Researcher: A tyrosine stands out among the aliphatic and charged side chains of a helical site on our target, GrpE from an Oscillospiraceae bacterium.

The target sequence is: MSDNKENVVEEEIKTDDAEDIAEDIGNGAESEAEAEEKSDGKGFFAKKKANAEIKKLTAAVEEKENQIAELRDKYTRLAAEYDNYKRRTLKELDARYSDAKFDVLKSILPVIDNFERALSTFSDDDPQKQGVTMIYEQFKSILTANGVYEIEALGVEFDPNVHNAVMHVEDPELGENIIAEVFEKGYKTDDKVLRYSMVKVAN

The starting 76-residue minibinder is: SKYTMSELIQFLYKAMILERILKQLIEIIAKVSSSGPAKALIEFLKEALKETQKEKAYDQEELEEVEEEIFRKKFS

Structure prediction before any mutation:
């Protein structure tokens, strides 16, 4: 009985019944001694055929059990591989969503700049200025709700990690390396800079 | 499609995020002001929202087509 290798043999190969016996039939009418020998011979031959059939069926069952075990192992490996792929894919999708959010918020910054430019053209007593200011504050709140903050610039020391110096001047009333003017506001999260402040640096 | 699966996923997420932001802005501005400039801004944002929703639908369809093509290649 071989039990280790898959030679896939379907149980339909149970064809050994054909050895059964026609030669035994012809001896049934004989003397008692001959009948005993024929009966012993027939009984031995029928038992030998039955044992061969049992052995054949046992081998077939073991082969199918081995095939089931192999399929279960393959399924277990495939399930583990899928779970690892799914976990990695979810992490990658989270990163892409974060990157997409960053890009969209960065694209809103010019709209904020345009509101600020428009507001600078209103006189303080213009009744429409309050309405435009309220809308501007709503645009700014989108940034805050997403963890984006304006970078401190005017009057602080220049920091190349968050500021971009596009002009340098000498100003005896200011300290060394101090931001004297902000041409374009910068914005950042705790982790990333969306846009550097464009500044004039004194000294 | 002329875009990779990675690019289409990025475009889809950008459109989804922008759609959410535009809906929020329209709602908030309508609550705080009924002035002529506020109404004009709302109409502009509504047009931008329509274009964003078209982009989202296009990117989703393209992503489905790329996914189907990859599947077919694995069986051919």
């Amino acid at each position: 009985m071989s039990d280790n290798k898959e030679n896939v043999v379907e149980e339909e190969i149970k064809t050994d019944d054909a050895e059964d016996i026609a030669e035994d039939i012809g001896n049934g009418a004989e003397s008692e001694a001959e009948a005993e020998e024929k009966s012993d011979g027939k009984g031995f031959f029928a038992k030998k055929k039955a044992n061969a059939e049992i052995k054949k069926l046992t081998a077939a069952v073991e082969e199918k059990e081995n095939q089931i075990a192999e399929l279960r192992d393959k399924y277990t490996r495939l399930a583990a591989e899928y779970d690892n792929y799914k976990r990695r894919t979810l992490k990658e999708l989270d990163a892409r969503y974060s990157d997409a959010k960053f890009d969209v918020l960065k694209s809103i910054l010019p709209v904020i700049d345009n509101f600020e430019r428009a507001l600078s053209t209103f006189s303080d007593d213009d009744p429409q200025k309050q309405g435009v200011t309220m809308i501007y504050e709503q645009f700014k709140s989108i940034l805050t709700a997403n963890g984006v903050y304006e970078i401190e610039a005017l009057g602080v020391e220049f920091d190349p990690n968050v500021h971009n110096a596009v002009m340098h001047v000498e100003d005896p009333e200011l300290g060394e390396n101090i931001i004297a003017e902000v041409f374009e506001k910068g914005y950042k999260t705790d982790d990333k800079v969306l846009r550097y402040s464009m500044v004039k640096v004194a000294n | 499609s002329k875009y990779t699966m990675s690019e289409l996923i990025q475009f889809l997420y950008k459109a989804m995020i922008l759609e959410r932001i535009l809906k929020q802005l329209i709602e908030i501005i309508a609550k705080v002001s009924s002035s002529g400039p506020a109404k004009a801004l709302i109409e502009f944002l509504k047009e931008a929202l329509k274009e964003t929703q078209k982009e989202k639908a296009y990117d989703q369809e393209e992503l489905e087509e790329v996914e189907e093509e990859i599947f077919r290649k694995k069986f051919s």

How do they meet?

Modeller: The binder's first helix lies along the target from Leu93 and that tyrosine, Tyr97, to a patch around Ile135 and Ile142. All structures and binding outcomes here are computed, and none is measured. Each replacement is made in the parent, the best binder so far, and compared with it.

Researcher: What does Tyr13Arg do?

Modeller: The design is less likely to bind, by the model. Tyr13 rests against the target's Leu93, Arg96 and Tyr97, while the arginine version cannot be placed reliably. Losing the ring and bringing positive charge near Arg96 may both hurt.

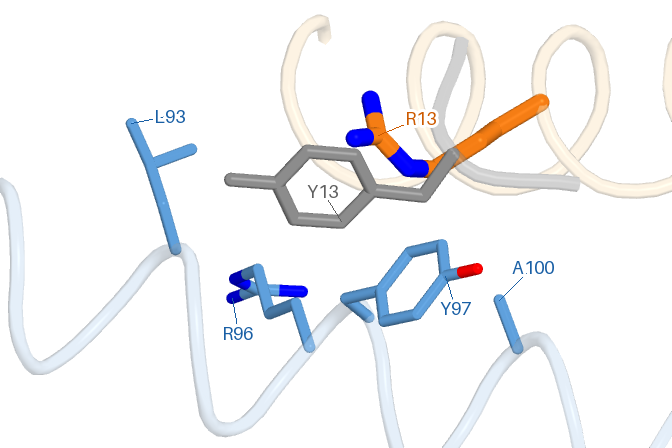
Tyr13Arg, with the old side chain gray, the new one orange, and target residues Leu93, Arg96 and Tyr97 blue. Dashes in these pictures mark polar contacts in a single prediction; only those that persist from model to model count as bonds in the text.

Researcher: And Ile21Phe?

Modeller: The model makes binding less likely. Ile21 fits against the target's Ile108 and Ile142. Phenylalanine yields no dependable structure, so crowding by its ring is only an inference.

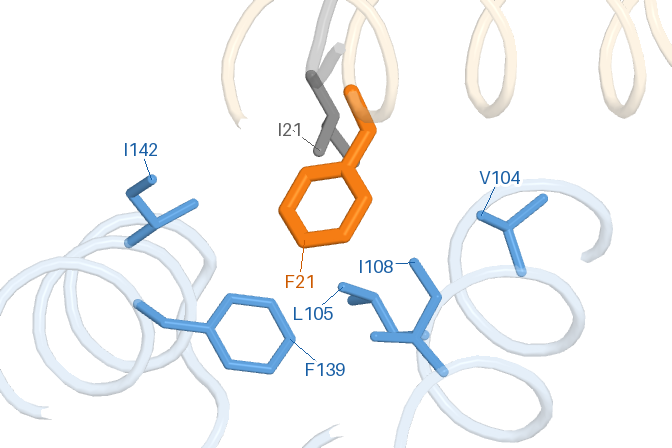
Ile21Phe among target residues Ile108, Phe139 and Ile142.

Researcher: What about Ile29Thr?

Modeller: The predicted chance of binding is about the same, so the parent stays. Both side chains touch the target's Ile135, perhaps because threonine shares isoleucine's branched shape.

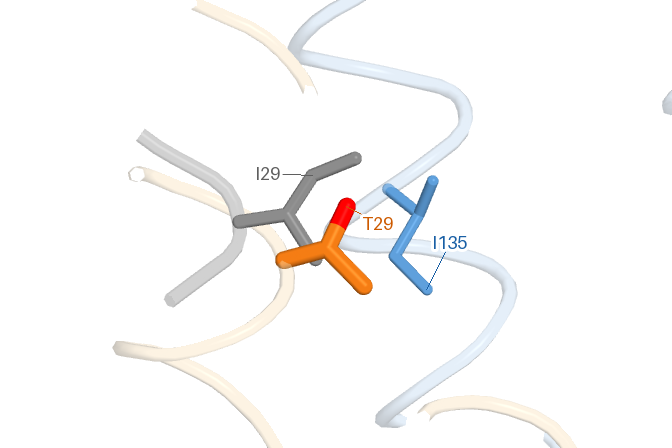
Ile29Thr beside target Ile135.

Researcher: How does Ile17Tyr fare?

Modeller: It is less likely to bind, according to the model. Ile17 nestles among the target's Tyr97, Ala100, Lys101 and Val104. Tyrosine has no trustworthy placement and may not fit that space.

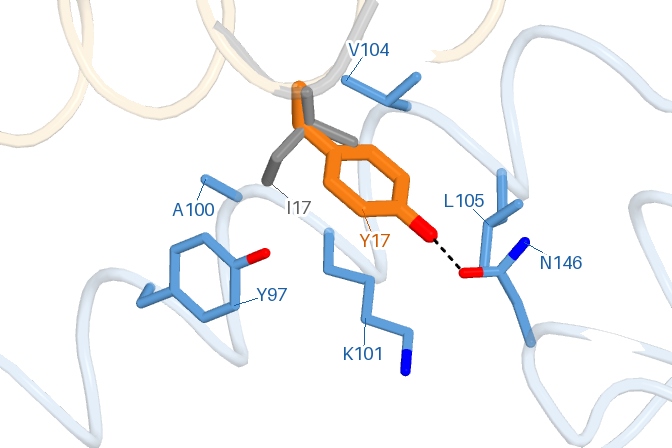
Ile17Tyr with target Tyr97, Ala100, Lys101 and Val104.

Researcher: And Ile28Tyr?

Modeller: The model sees no real difference. Tyrosine lies against the target's Gln138 as isoleucine does, and the larger ring finds no new partner.

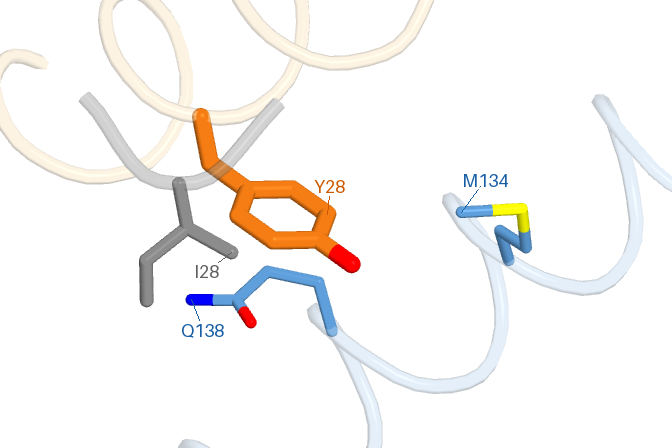
Ile28Tyr near target Met134 and Gln138.

Researcher: What happens with Ile17His?

Modeller: Predicted binding becomes less likely. Isoleucine's fit between target Tyr97 and Val104 gives way to an uncertain arrangement. Histidine and tyrosine are both flat and partly polar, which suggests this spot prefers a compact aliphatic side chain.

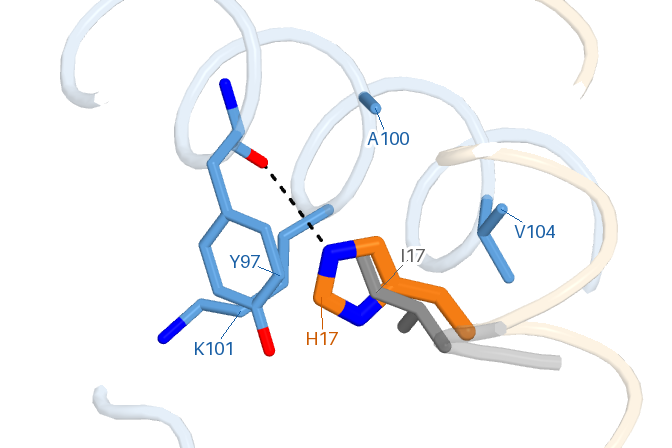
Ile17His with target Tyr97, Ala100, Lys101 and Val104.

Researcher: And Gln10Arg?

Modeller: By the model, this design is less likely to bind. Gln10 only grazes the target's Arg96, Asp99, Ala100 and Asp103. The aspartates might seem to invite arginine, but no reliable complex emerges. Its length or repulsion from Arg96 could be responsible.

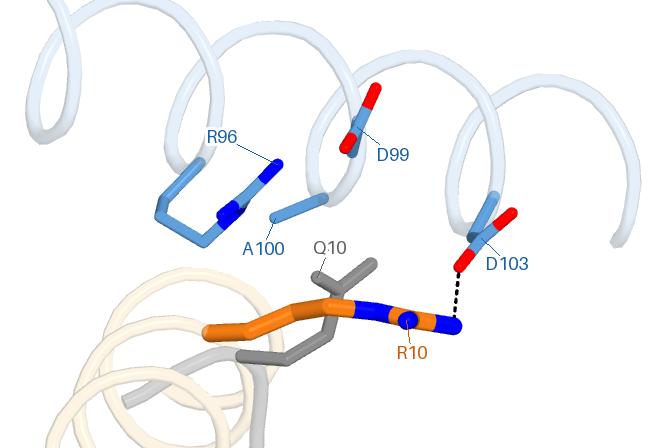
Gln10Arg near target Arg96, Asp99 and Asp103.

Researcher: What does Ile28Gly do?

Modeller: This design is far more likely to bind, by the model, and becomes the parent. Isoleucine leans on the target's Gln138, which glycine hardly reaches, but contacts appear elsewhere: binder Gln10 meets target Ala100, binder Gln24 meets target Ile142, and binder Leu25 meets target Gln138. A bulky residue at 28, whether isoleucine or tyrosine, probably props the helix away, and removing the side chain may let it settle closer.

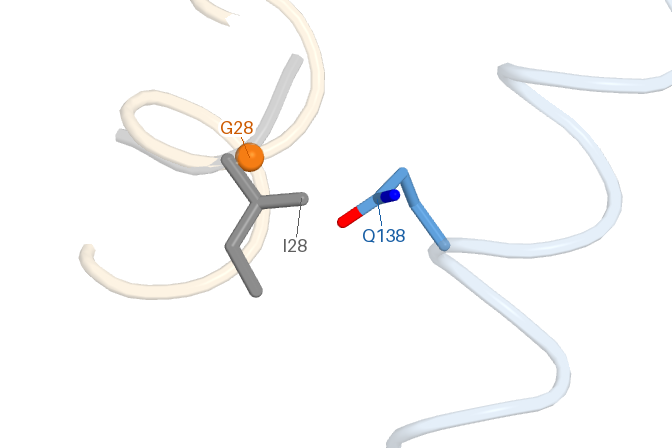
Ile28Gly beside target Gln138.

Researcher: How about Gln24Tyr?

Modeller: Binding is about as likely as before in the prediction, so Gln24 stays. Tyrosine keeps the contact with target Ile142 and adds a hydrogen bond to target Ser141, but binder Ile29 loses its contact with target Gln138. The gain and loss may cancel.

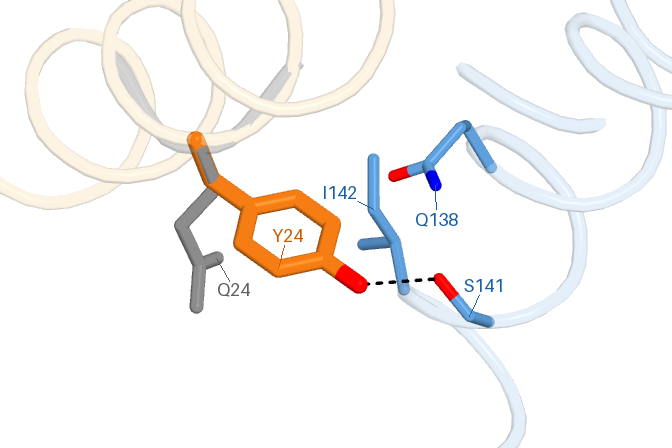
Ile142, Ser141 and Gln138 of the target around Gln24Tyr.

Researcher: And Tyr13Gln?

Modeller: The model rates it far less likely to bind. The parent's tyrosine lies against target Arg96 and Tyr97. Glutamine touches target Leu93 and Arg96 and hydrogen-bonds to the Leu93 backbone, but lets go of Tyr97. Binder Gln10 also loses target Ala100, although binder Phe71 picks up target Tyr82. Together with the arginine result, this suggests that flexible polar side chains cannot stand in for a broad ring here.

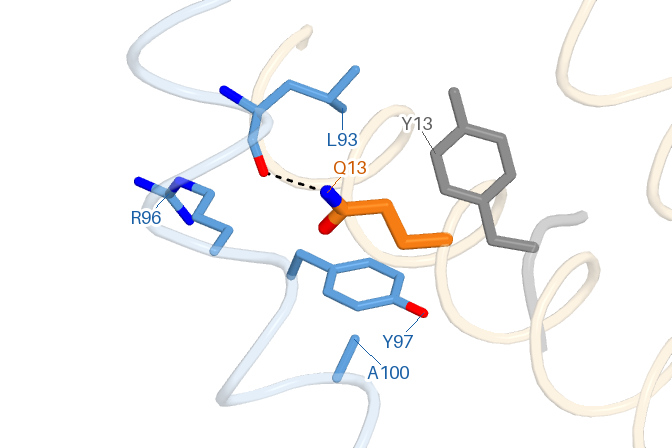
Tyr13Gln with target Leu93, Arg96 and Tyr97.

Researcher: What comes of Arg20Glu?

Modeller: The modelled likelihood of binding hardly moves. Arg20 hydrogen-bonds to the target's Tyr97, whereas glutamate makes no lasting contact, so that bond seems to contribute little.

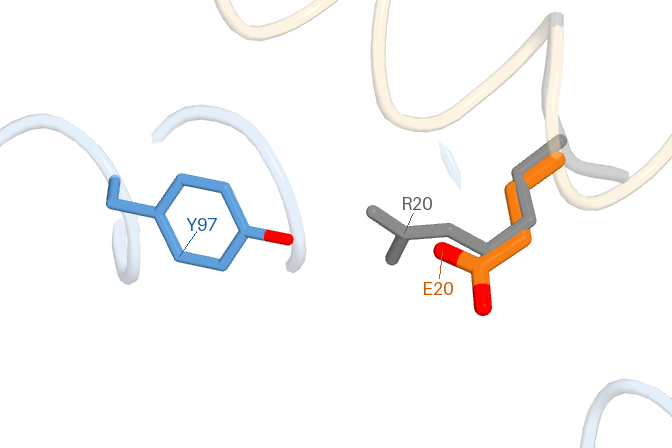
Arg20Glu near target Tyr97.

Researcher: And Met5Arg?

Modeller: Binding is more likely, by the model, and the replacement joins Gly28 in the parent. Methionine has no persistent contact, while arginine brushes the target's Thr89 and Leu93. Such light contacts do not explain the gain. Attraction to the target's nearby Glu92 is possible, though no salt bridge is seen.

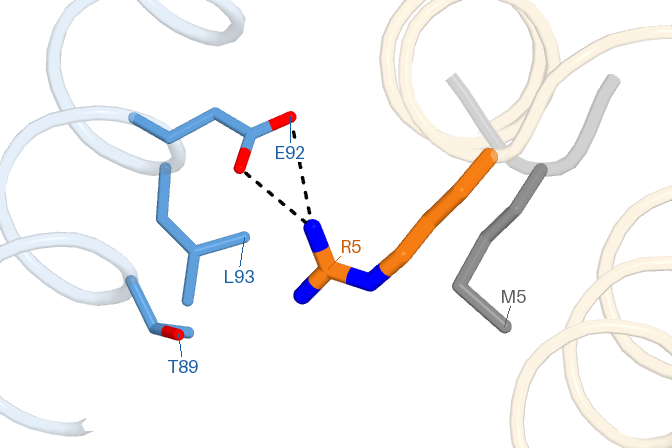
Met5Arg near target Thr89, Glu92 and Leu93.

Researcher: What about Pro37Phe?

Modeller: The design is predicted to be more likely to bind, and it becomes the parent. Pro37, in the binder's second helix, has no stable hold on the target. Phenylalanine reaches the target's Phe115 and Ile135, while binder Ser33 gains target Ile135 and binder Leu41 gains target Phe139. The ring plausibly covers this hydrophobic patch and draws the second helix into the interface. Removing proline may also let the backbone adjust.

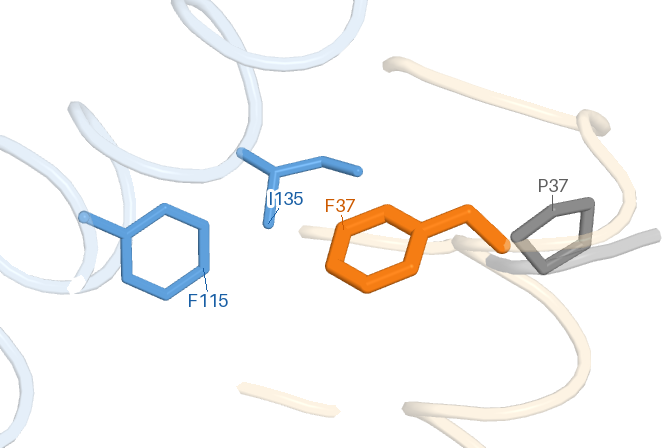
Pro37Phe with target Phe115 and Ile135.

Researcher: How does Arg20Glu fare in this parent?

Modeller: The model finds it about equally likely to bind. Arg20 now only skims target Tyr97, so there seems little to lose when glutamate gives up that contact.

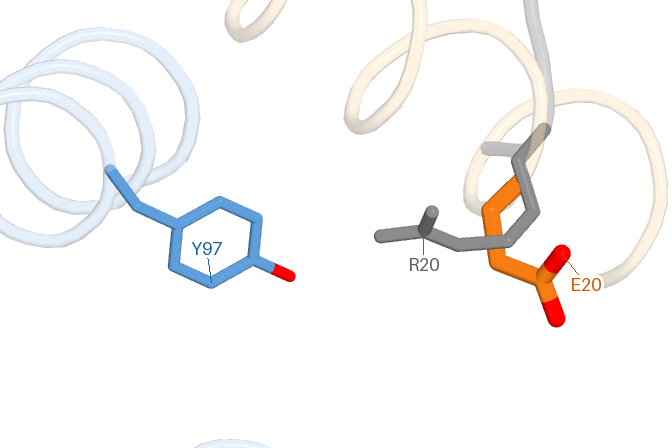
Arg20Glu beside target Tyr97.

Researcher: And Tyr13Phe?

Modeller: The computed prospect of binding is essentially unchanged, and Tyr13 stays. Phenylalanine keeps the contacts with target Arg96 and Tyr97 and also touches target Leu93. Set against arginine and glutamine, it suggests that the aromatic ring matters and the hydroxyl is dispensable.

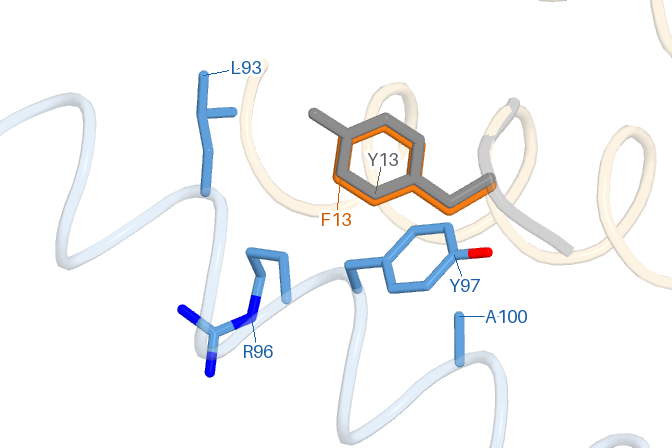
Tyr13Phe with target Leu93, Arg96 and Tyr97.

Researcher: What does Leu18Met do?

Modeller: It leaves binding about as likely, by the model. Either residue rests on the target's Val104, which apparently accepts both of these similarly sized hydrophobic side chains.

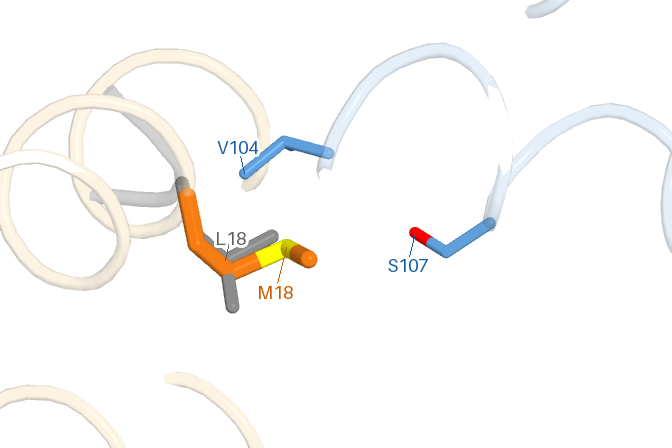
Leu18Met near target Val104 and Ser107.

Researcher: And Arg20Tyr?

Modeller: Its predicted chance of binding is level with the parent's. Arginine's faint touch on target Tyr97 disappears, and tyrosine forms no steady contact in its place. As with glutamate, the position appears peripheral.

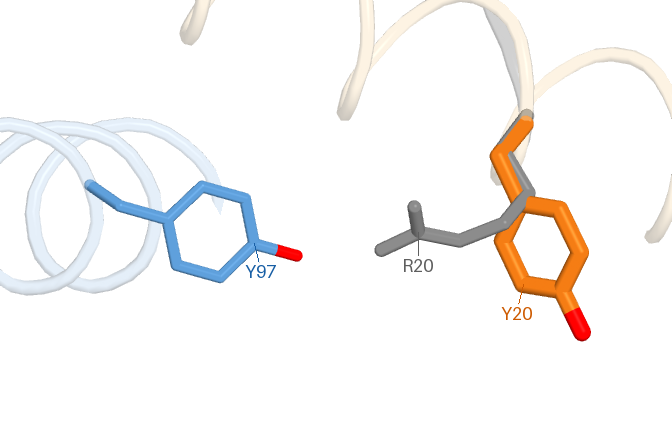
Arg20Tyr near target Tyr97.

Researcher: Which design is best overall?

Modeller: The one carrying Met5Arg, Ile28Gly and Pro37Phe. By the model, it is far more likely to bind than the start, and its interface is predicted with confidence.

Its sequence is: SKYTRSELIQFLYKAMILERILKQLIEGIAKVSSSGFAKALIEFLKEALKETQKEKAYDQEELEEVEEEIFRKKFS

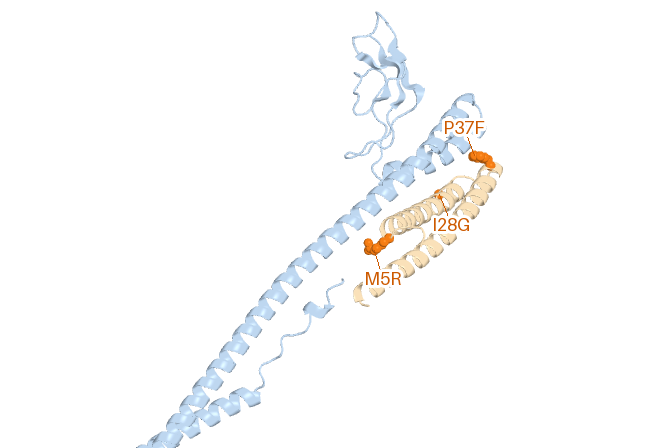
The whole final complex, with the target pale blue, the binder pale orange and the side chains that differ from the start as orange spheres.

Researcher: So what does this target want from a binder?

Modeller: The predictions favor a closely seated, largely hydrophobic helix face. That means an aromatic ring at binder position 13 against target Arg96 and Tyr97, and compact aliphatic side chains at 17 and 21 against target Val104, Ile108 and Ile142. Binder Lys14 forms a salt bridge with target Asp103, and binder Leu25 covers target Phe139, though no replacement tests either.

They also favor glycine at 28 opposite target Gln138, phenylalanine at 37 against target Phe115 and Ile135, and arginine at 5, for less clear reasons. Binder positions 18, 20, 24 and 29 tolerate the replacements tried. The choices to avoid, by the model, are arginine or glutamine at 13, rings at 17 or 21, arginine at 10 and bulk at 28.